Mutating a nanobody against a MoaD/ThiS family protein

A glutamate on a helix stood out at this site, its charged side chain surrounded by aromatic rings from the starting nanobody. It belonged to the target, a MoaD/ThiS family protein from Actinomycetota. Nothing was measured at the bench: all structures and binding changes here were computed.

Target sequence: MARVSVKLPVGMTTADGRREVECDAATVGEALEQAVVVEPRLKPRIFRDDGRMWAGVFLNGRNINAREGLATVLEDGDTMKVVPPISGG

Starting binder sequence: QVQLQESGGGLVQAGDSLRLSCTTSGSFFFYLTMGWFRQAPGEEREFGASINAKGATYYADSVKGRFTISRDNAKNTVYLQMNSLKAEDTAVYYCAAGYGSPTRDESDYKYWGQGTQVTVSS

In silico complex, binder last:
Amino acid sequence: MARVSVKLPVGMTTADGRREVECDAATVGEALEQAVVVEPRLKPRIFRDDGRMWAGVFLNGRNINAREGLATVLEDGDTMKVVPPISGG
Amino acid sequence: QVQLQESGGGLVQAGDSLRLSCTTSGSFFFYLTMGWFRQAPGEEREFGASINAKGATYYADSVKGRFTISRDNAKNTVYLQMNSLKAEDTAVYYCAAGYGSPTRDESDYKYWGQGTQVTVSS
Repeated sequence: MARVSVKLPVGMTTADGRREVECDAATVGEALEQAVVVEPRLKPRIFRDDGRMWAGVFLNGRNINAREGLATVLEDGDTMKVVPPISGG
Repeated sequence: QVQLQESGGGLVQAGDSLRLSCTTSGSFFFYLTMGWFRQAPGEEREFGASINAKGATYYADSVKGRFTISRDNAKNTVYLQMNSLKAEDTAVYYCAAGYGSPTRDESDYKYWGQGTQVTVSS
């Protein structure tokens, strides 16, 4: 388990006005699951209707697709960022 | 919170078939590796079968050729078809889920169901 932050897409804040969600998770996928529970509006920003992911997910500035995707292992103090698609959608 | 619910356990005769189901309530089923583990009384929990997000399957030697794991992404459900059951298959069967690459190690599975009892009499 690692303590990490998930930065919300531009223009989205939690109910208490924060721009990120703090998570205790071992992998990127687990952290995103916790973030979606806290902020359900993230789900359509991350996933298409068929369940496939269309958002970019970055760990410390690097796209997780360059690593193990959702299985990418987290470390304490890691910062994640969710970047929804800009066009085509 | 991914939550897993097993069903389909019961009492059967040796040689019979039984199908277990595990339904997932989380949002991320499409990307999860799903597994079935089992634990007989007084034994350590052991790997049975797994299926990754891309549909690749893995089996313990003790069940290979008799058990088939499958998934239905539209229903967020994983199945374990158990054929040619033996008394040695008697156990509590657990559904498990995780985001790991290794599929046989139970420490790679974060989410677990409560289990369903399978009893095979001779």

Numbering ran sequentially along each chain, not by an antibody scheme. In the starting design, which served as the first lead, the binder's CDR1 loop lay against the target's Phe47 and its neighbours, while CDR3 met the helix bearing Glu30 and that glutamate, Glu33.

With Phe28 to Tyr and Tyr31 to Phe in CDR1, the first design was predicted to bind far less tightly than the start. Phe28 had rested against the target's Leu32, Glu33, Val36 and Phe47. Tyr31 had touched Phe47, Arg52, Met53 and Leu70 and hydrogen-bonded to the Met53 backbone. The variant could not be placed reliably, so either the added hydroxyl or the removed one may have been responsible.

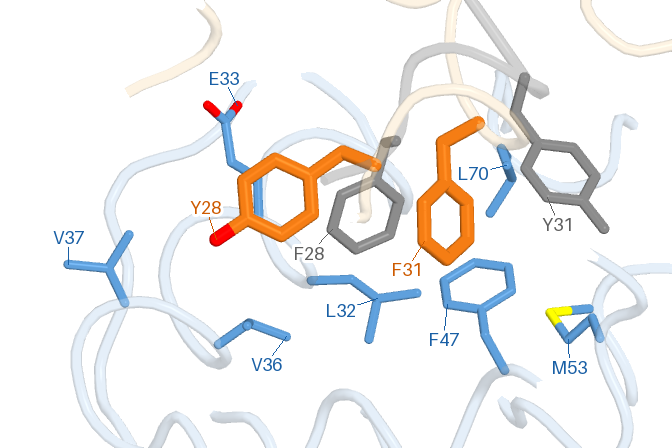
Phe28 to Tyr and Tyr31 to Phe, with old side chains gray, new ones orange, and target residues including Val36, Phe47 and Met53 blue. Here and below, any dashes link polar atoms that lie close in one sampled model; a bond that most other predictions lack is treated as absent in the text.

For Lys110 to Tyr in CDR3, the predicted change in binding was a large decrease. The lysine had lain against the target's oppositely charged Glu30, and no dependable complex emerged with tyrosine. A bulky ring probably suited that spot poorly.

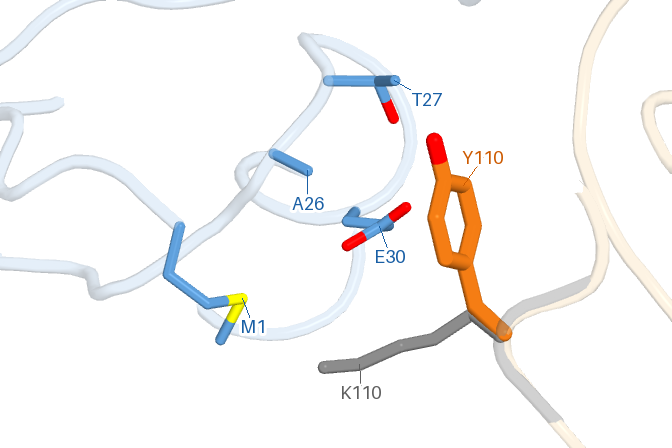
Lys110 to Tyr, overlaid on the earlier pose, near target Thr27 and Glu30.

The design with Phe30 to Leu in CDR1 and Gly100 to Ile in CDR3 showed a gain in computed binding over the current lead. Leu30 kept the ring's contact with the target's Arg52 and added Gly51, perhaps fitting that loop more closely. Ile100, like the glycine, only grazed the target's Ala71. Neither mutation was tried alone, and both were carried forward.

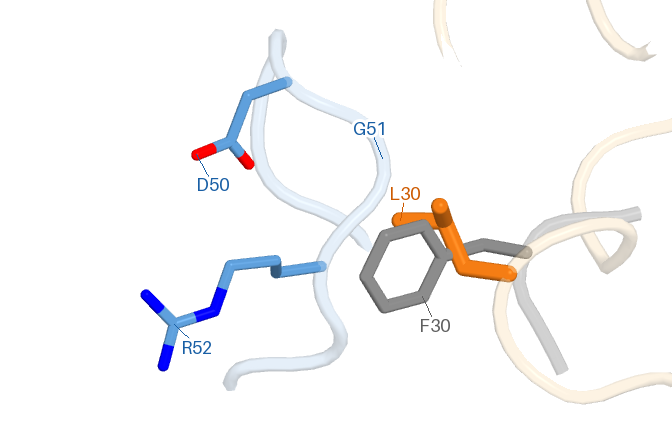
Phe30 to Leu beside target Asp50, Gly51 and Arg52.

Under Lys110 to Asn and Tyr111 to Glu in CDR3, modelled binding was worse. Lys110 had touched the target's Glu30, and Tyr111 had hydrogen-bonded to Glu33. The new contacts were uncertain, but a glutamate facing this acidic helix may have been repelled.

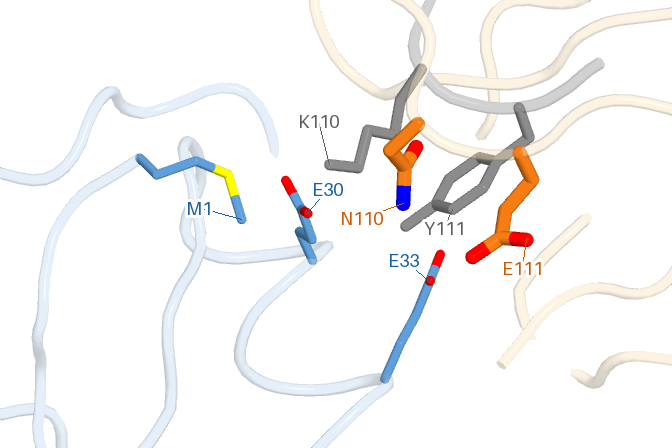
Lys110 to Asn and Tyr111 to Glu near target Glu30 and Glu33.

With Tyr99 to Phe and Lys110 to Ser in CDR3, the binder was predicted to hold far more tightly. Phe99 stayed against the target's Gly29, Glu30 and Leu70 but gave up Ala71 and Glu33, including the hydrogen bond to the latter. Ser110 added a hydrogen bond to Glu30, and the backbone of binder Val2 formed one with Glu33. Elsewhere, binder Ser27 lost its bond to target Lys43, and Leu30 left Arg52. The new bonds to the glutamates may have outweighed these losses, and both mutations entered the current lead.

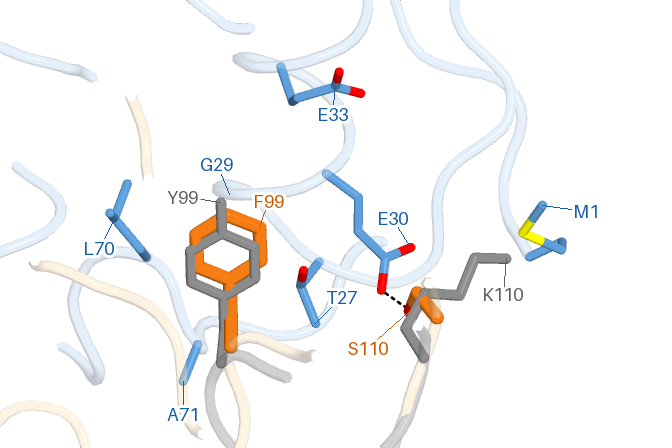
Tyr99 to Phe and Lys110 to Ser with target Gly29, Glu30, Glu33 and Leu70.

For Tyr58 to Asn in CDR2 and Ser101 to Pro in CDR3, the computed change was an increase in binding. Position 58 made no lasting target contact either way, and Pro101 merely brushed the target's Ala71. Binder Ser27 regained its bond to Lys43 and Phe99 reached Glu33, while Ile100 and Ser110 lost packing against target Thr27 and Glu30, respectively. Proline may have stiffened the loop, but the contacts gave no clear explanation. Both mutations were kept.

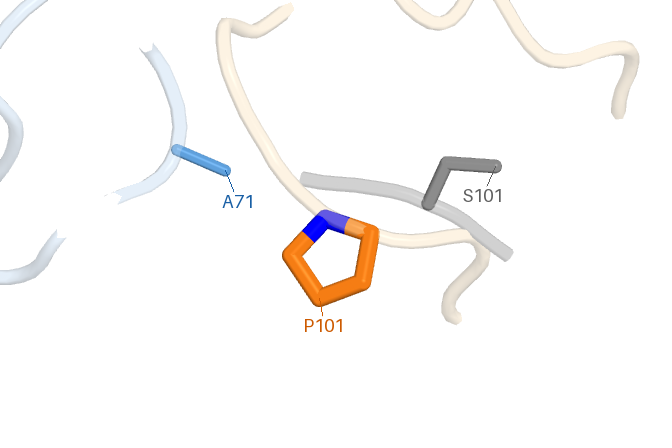
Ser101 to Pro beside target Ala71.

The design with Tyr31 to Met and Tyr111 to Asn showed a large loss in predicted binding relative to the current lead. Both tyrosines had combined ring packing with a hydrogen bond, to the target's Met53 backbone and Glu33 respectively. No trustworthy arrangement was found, possibly because CDR1 and CDR3 lost support together.

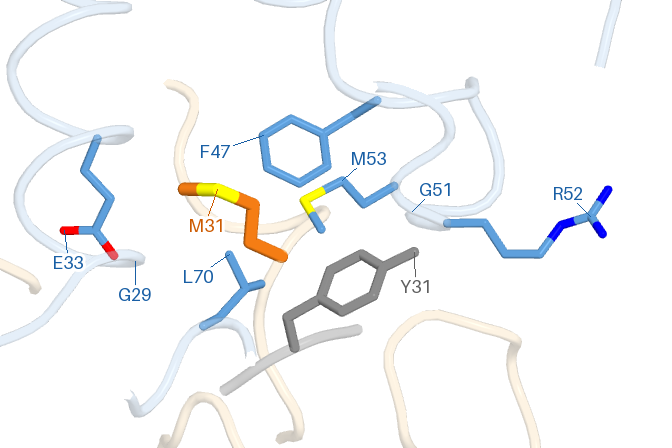
Tyr31 to Met among target Phe47, Arg52, Met53 and Leu70.

Under Phe28 to Ile and Leu30 to Arg, expected binding was far worse, and the binder's position was unresolved. Isoleucine may have fitted poorly where the flat ring had met the target's Leu32, Val36 and Phe47. Arginine could also have brought a like charge close to the target's Arg52.

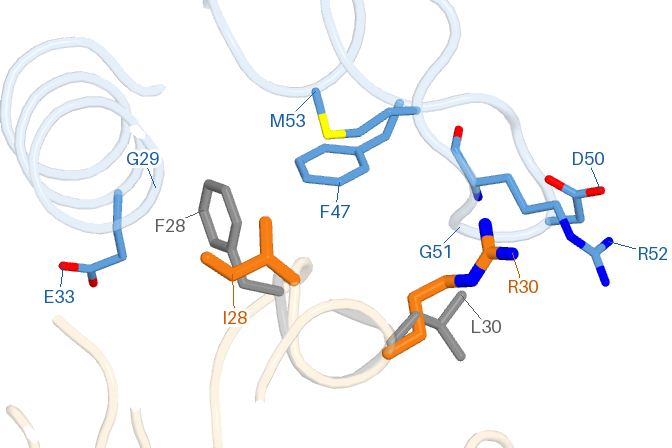
Phe28 to Ile and Leu30 to Arg, overlaid on the earlier pose, near target Phe47, Gly51 and Arg52.

With Ser27 to Ile and Tyr31 to Asp in CDR1, the binder was modelled as binding far less tightly. Isoleucine lacked the hydroxyl that serine could offer the target's Lys43, and aspartate put a charge where a ring had covered Phe47 and Leu70. Without a reliable complex, both explanations remained inferences.

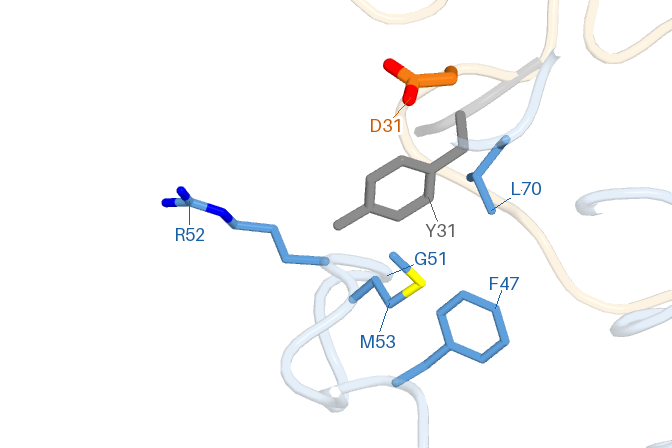
Tyr31 to Asp with target Phe47, Met53 and Leu70.

For Tyr31 to His alone, the predicted change in binding was a decrease. Histidine still touched the target's Phe47 and Leu70, but it lost Arg52 and Met53 and hydrogen-bonded to the backbone of Gly51 instead of Met53. The smaller ring apparently could not span the patch as tyrosine had.

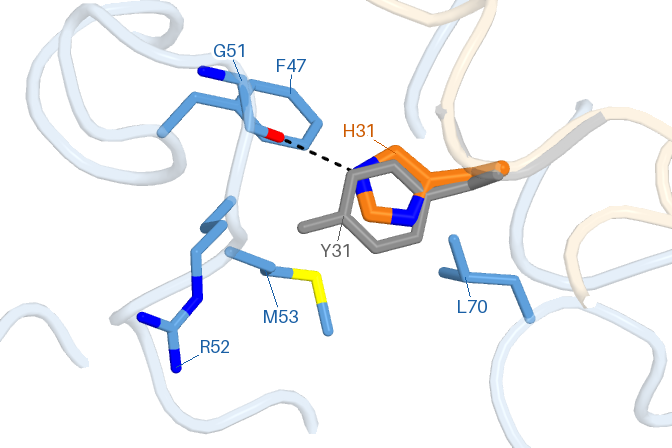
Tyr31 to His with target Phe47, Gly51, Met53 and Leu70.

The design with Phe28 to Met and Tyr111 to Ser fell far below the current lead in computed binding. It removed one ring from the target's Leu32, Val36 and Phe47 patch and another from Glu33. Its placement was uncertain, though serine was probably too short to stand in for tyrosine.

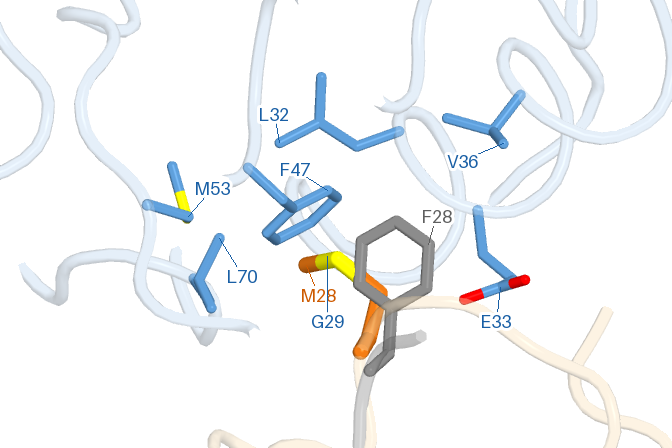
Phe28 to Met among target Leu32, Glu33, Val36 and Phe47.

Under Phe28 to Val and Phe99 to Trp, predicted binding was far worse, with no convincing bound structure. Valine may have left the target's hydrophobic patch underfilled, while tryptophan may have crowded the space by Gly29 and Leu70 that Phe99 had occupied.

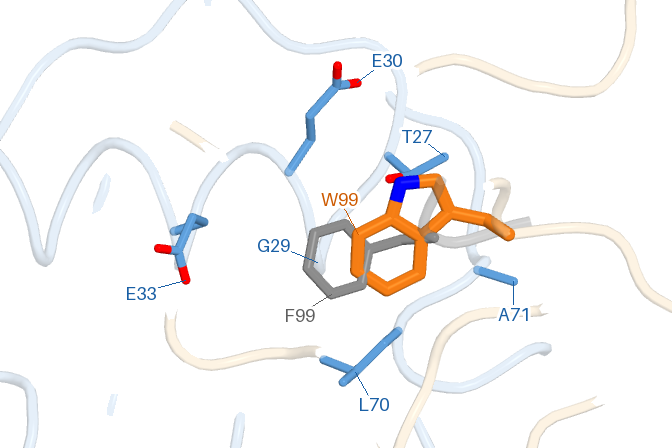
Phe99 to Trp near target Gly29, Glu30 and Leu70.

With Pro102 to Asn in CDR3, the binder was expected to bind more tightly. Neither residue touched the target consistently. However, binder Ile100 and Ser110 regained their packing against target Thr27 and Glu30, while Phe99 lost Glu33. Removing the proline perhaps let the loop settle differently, and this design became the current lead.

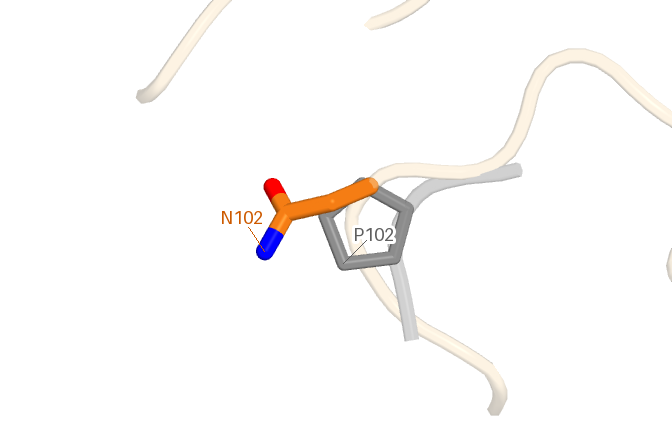
Pro102 to Asn, with no target residue close enough to draw.

For Phe99 to Leu and Tyr111 to His, the modelled change was a steep decrease in binding. Phe99 had covered the target's Gly29, Glu30 and Leu70, and Tyr111 had lain along Glu30 and bonded to Glu33. The smaller replacements may have covered the helix less well, although their contacts could not be established.

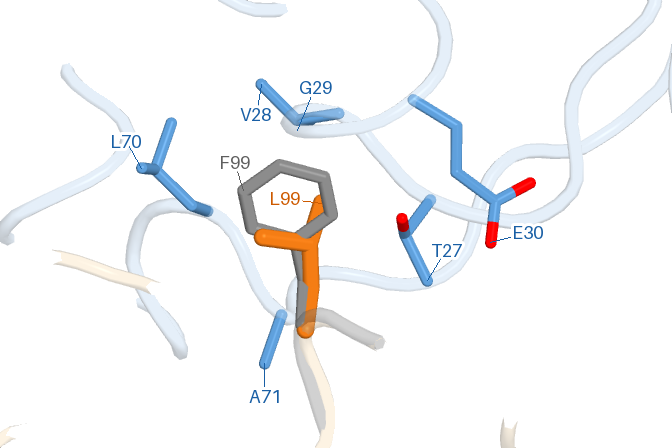
Phe99 to Leu, overlaid on the earlier pose, near target Gly29, Glu30 and Leu70.

The design with Tyr31 to Asp and Phe99 to Tyr showed a large predicted loss of binding and could not be positioned with confidence. Aspartate again removed the ring from the target's Phe47 and Met53. Tyr99 had been accommodated by the helix in earlier leads, making aspartate the likelier cause, though the pair did not separate them.

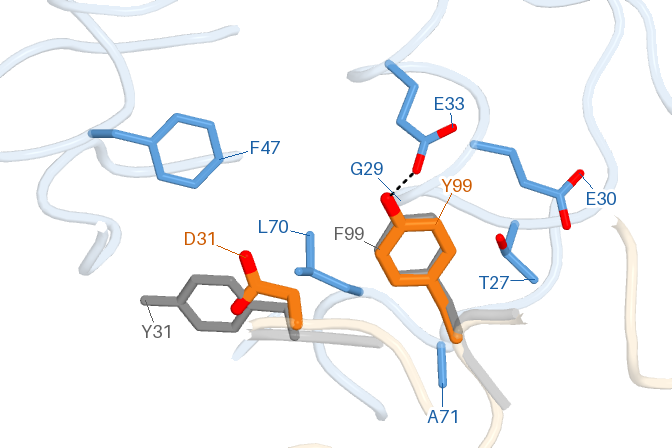
Tyr31 to Asp and Phe99 to Tyr with target Glu30, Glu33, Phe47 and Leu70.

Under Phe28 to Met and Tyr31 to Phe, computed binding was far worse. Met28 kept the target's Glu33 and Phe47 but lost Leu32 and Val36. Phe31 preserved the tyrosine's packing but not its hydrogen bond to the Met53 backbone. Either loss, or both, could have mattered.

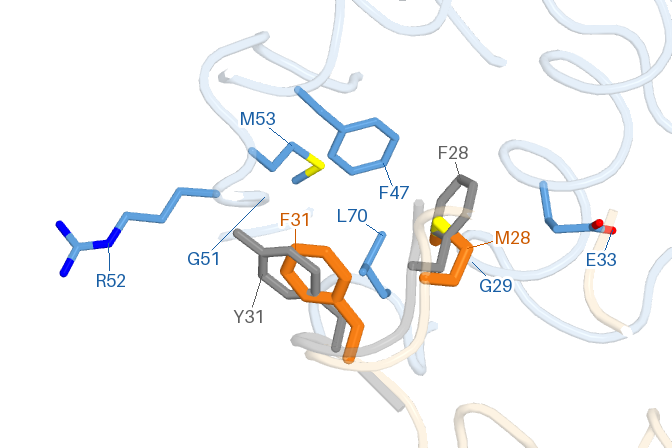
Phe28 to Met and Tyr31 to Phe with target Glu33, Phe47, Met53 and Leu70.

The best design overall carried Phe30 to Leu, Tyr58 to Asn, Tyr99 to Phe, Gly100 to Ile, Ser101 to Pro, Pro102 to Asn and Lys110 to Ser. It was predicted to bind far better than the start, with a confidently modelled interface.

Its sequence: QVQLQESGGGLVQAGDSLRLSCTTSGSFFLYLTMGWFRQAPGEEREFGASINAKGATNYADSVKGRFTISRDNAKNTVYLQMNSLKAEDTAVYYCAAGFIPNTRDESDYSYWGQGTQVTVSS

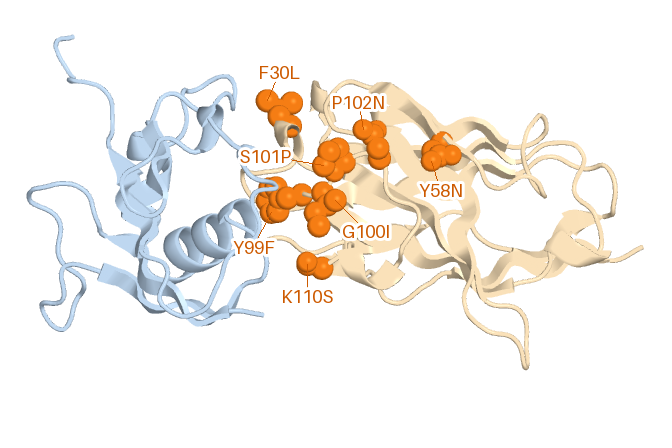
The whole final complex, with the target pale blue, the binder pale orange, and side chains that differ from the start as orange spheres.

Against this target, the predictions favored an aromatic core in the binder. Phe28 covered the target's Leu32, Val36 and Phe47, while Tyr31 supplied both a ring for Phe47 and Leu70 and a hydrogen bond to the Met53 backbone. Along the acidic helix, they favored Phe99 over Gly29 together with a small hydrogen-bonding Ser110 at Glu30, and Tyr111 bonded to Glu33. Gains also accompanied aliphatic residues at binder positions 30 and 100 and changes in CDR3 just outside the interface. The predictions disfavored a bulky ring at 110, acidic residues at 31 or 111, and every replacement tried for Phe28, Tyr31 or Tyr111, although of those three only Tyr31 was mutated alone.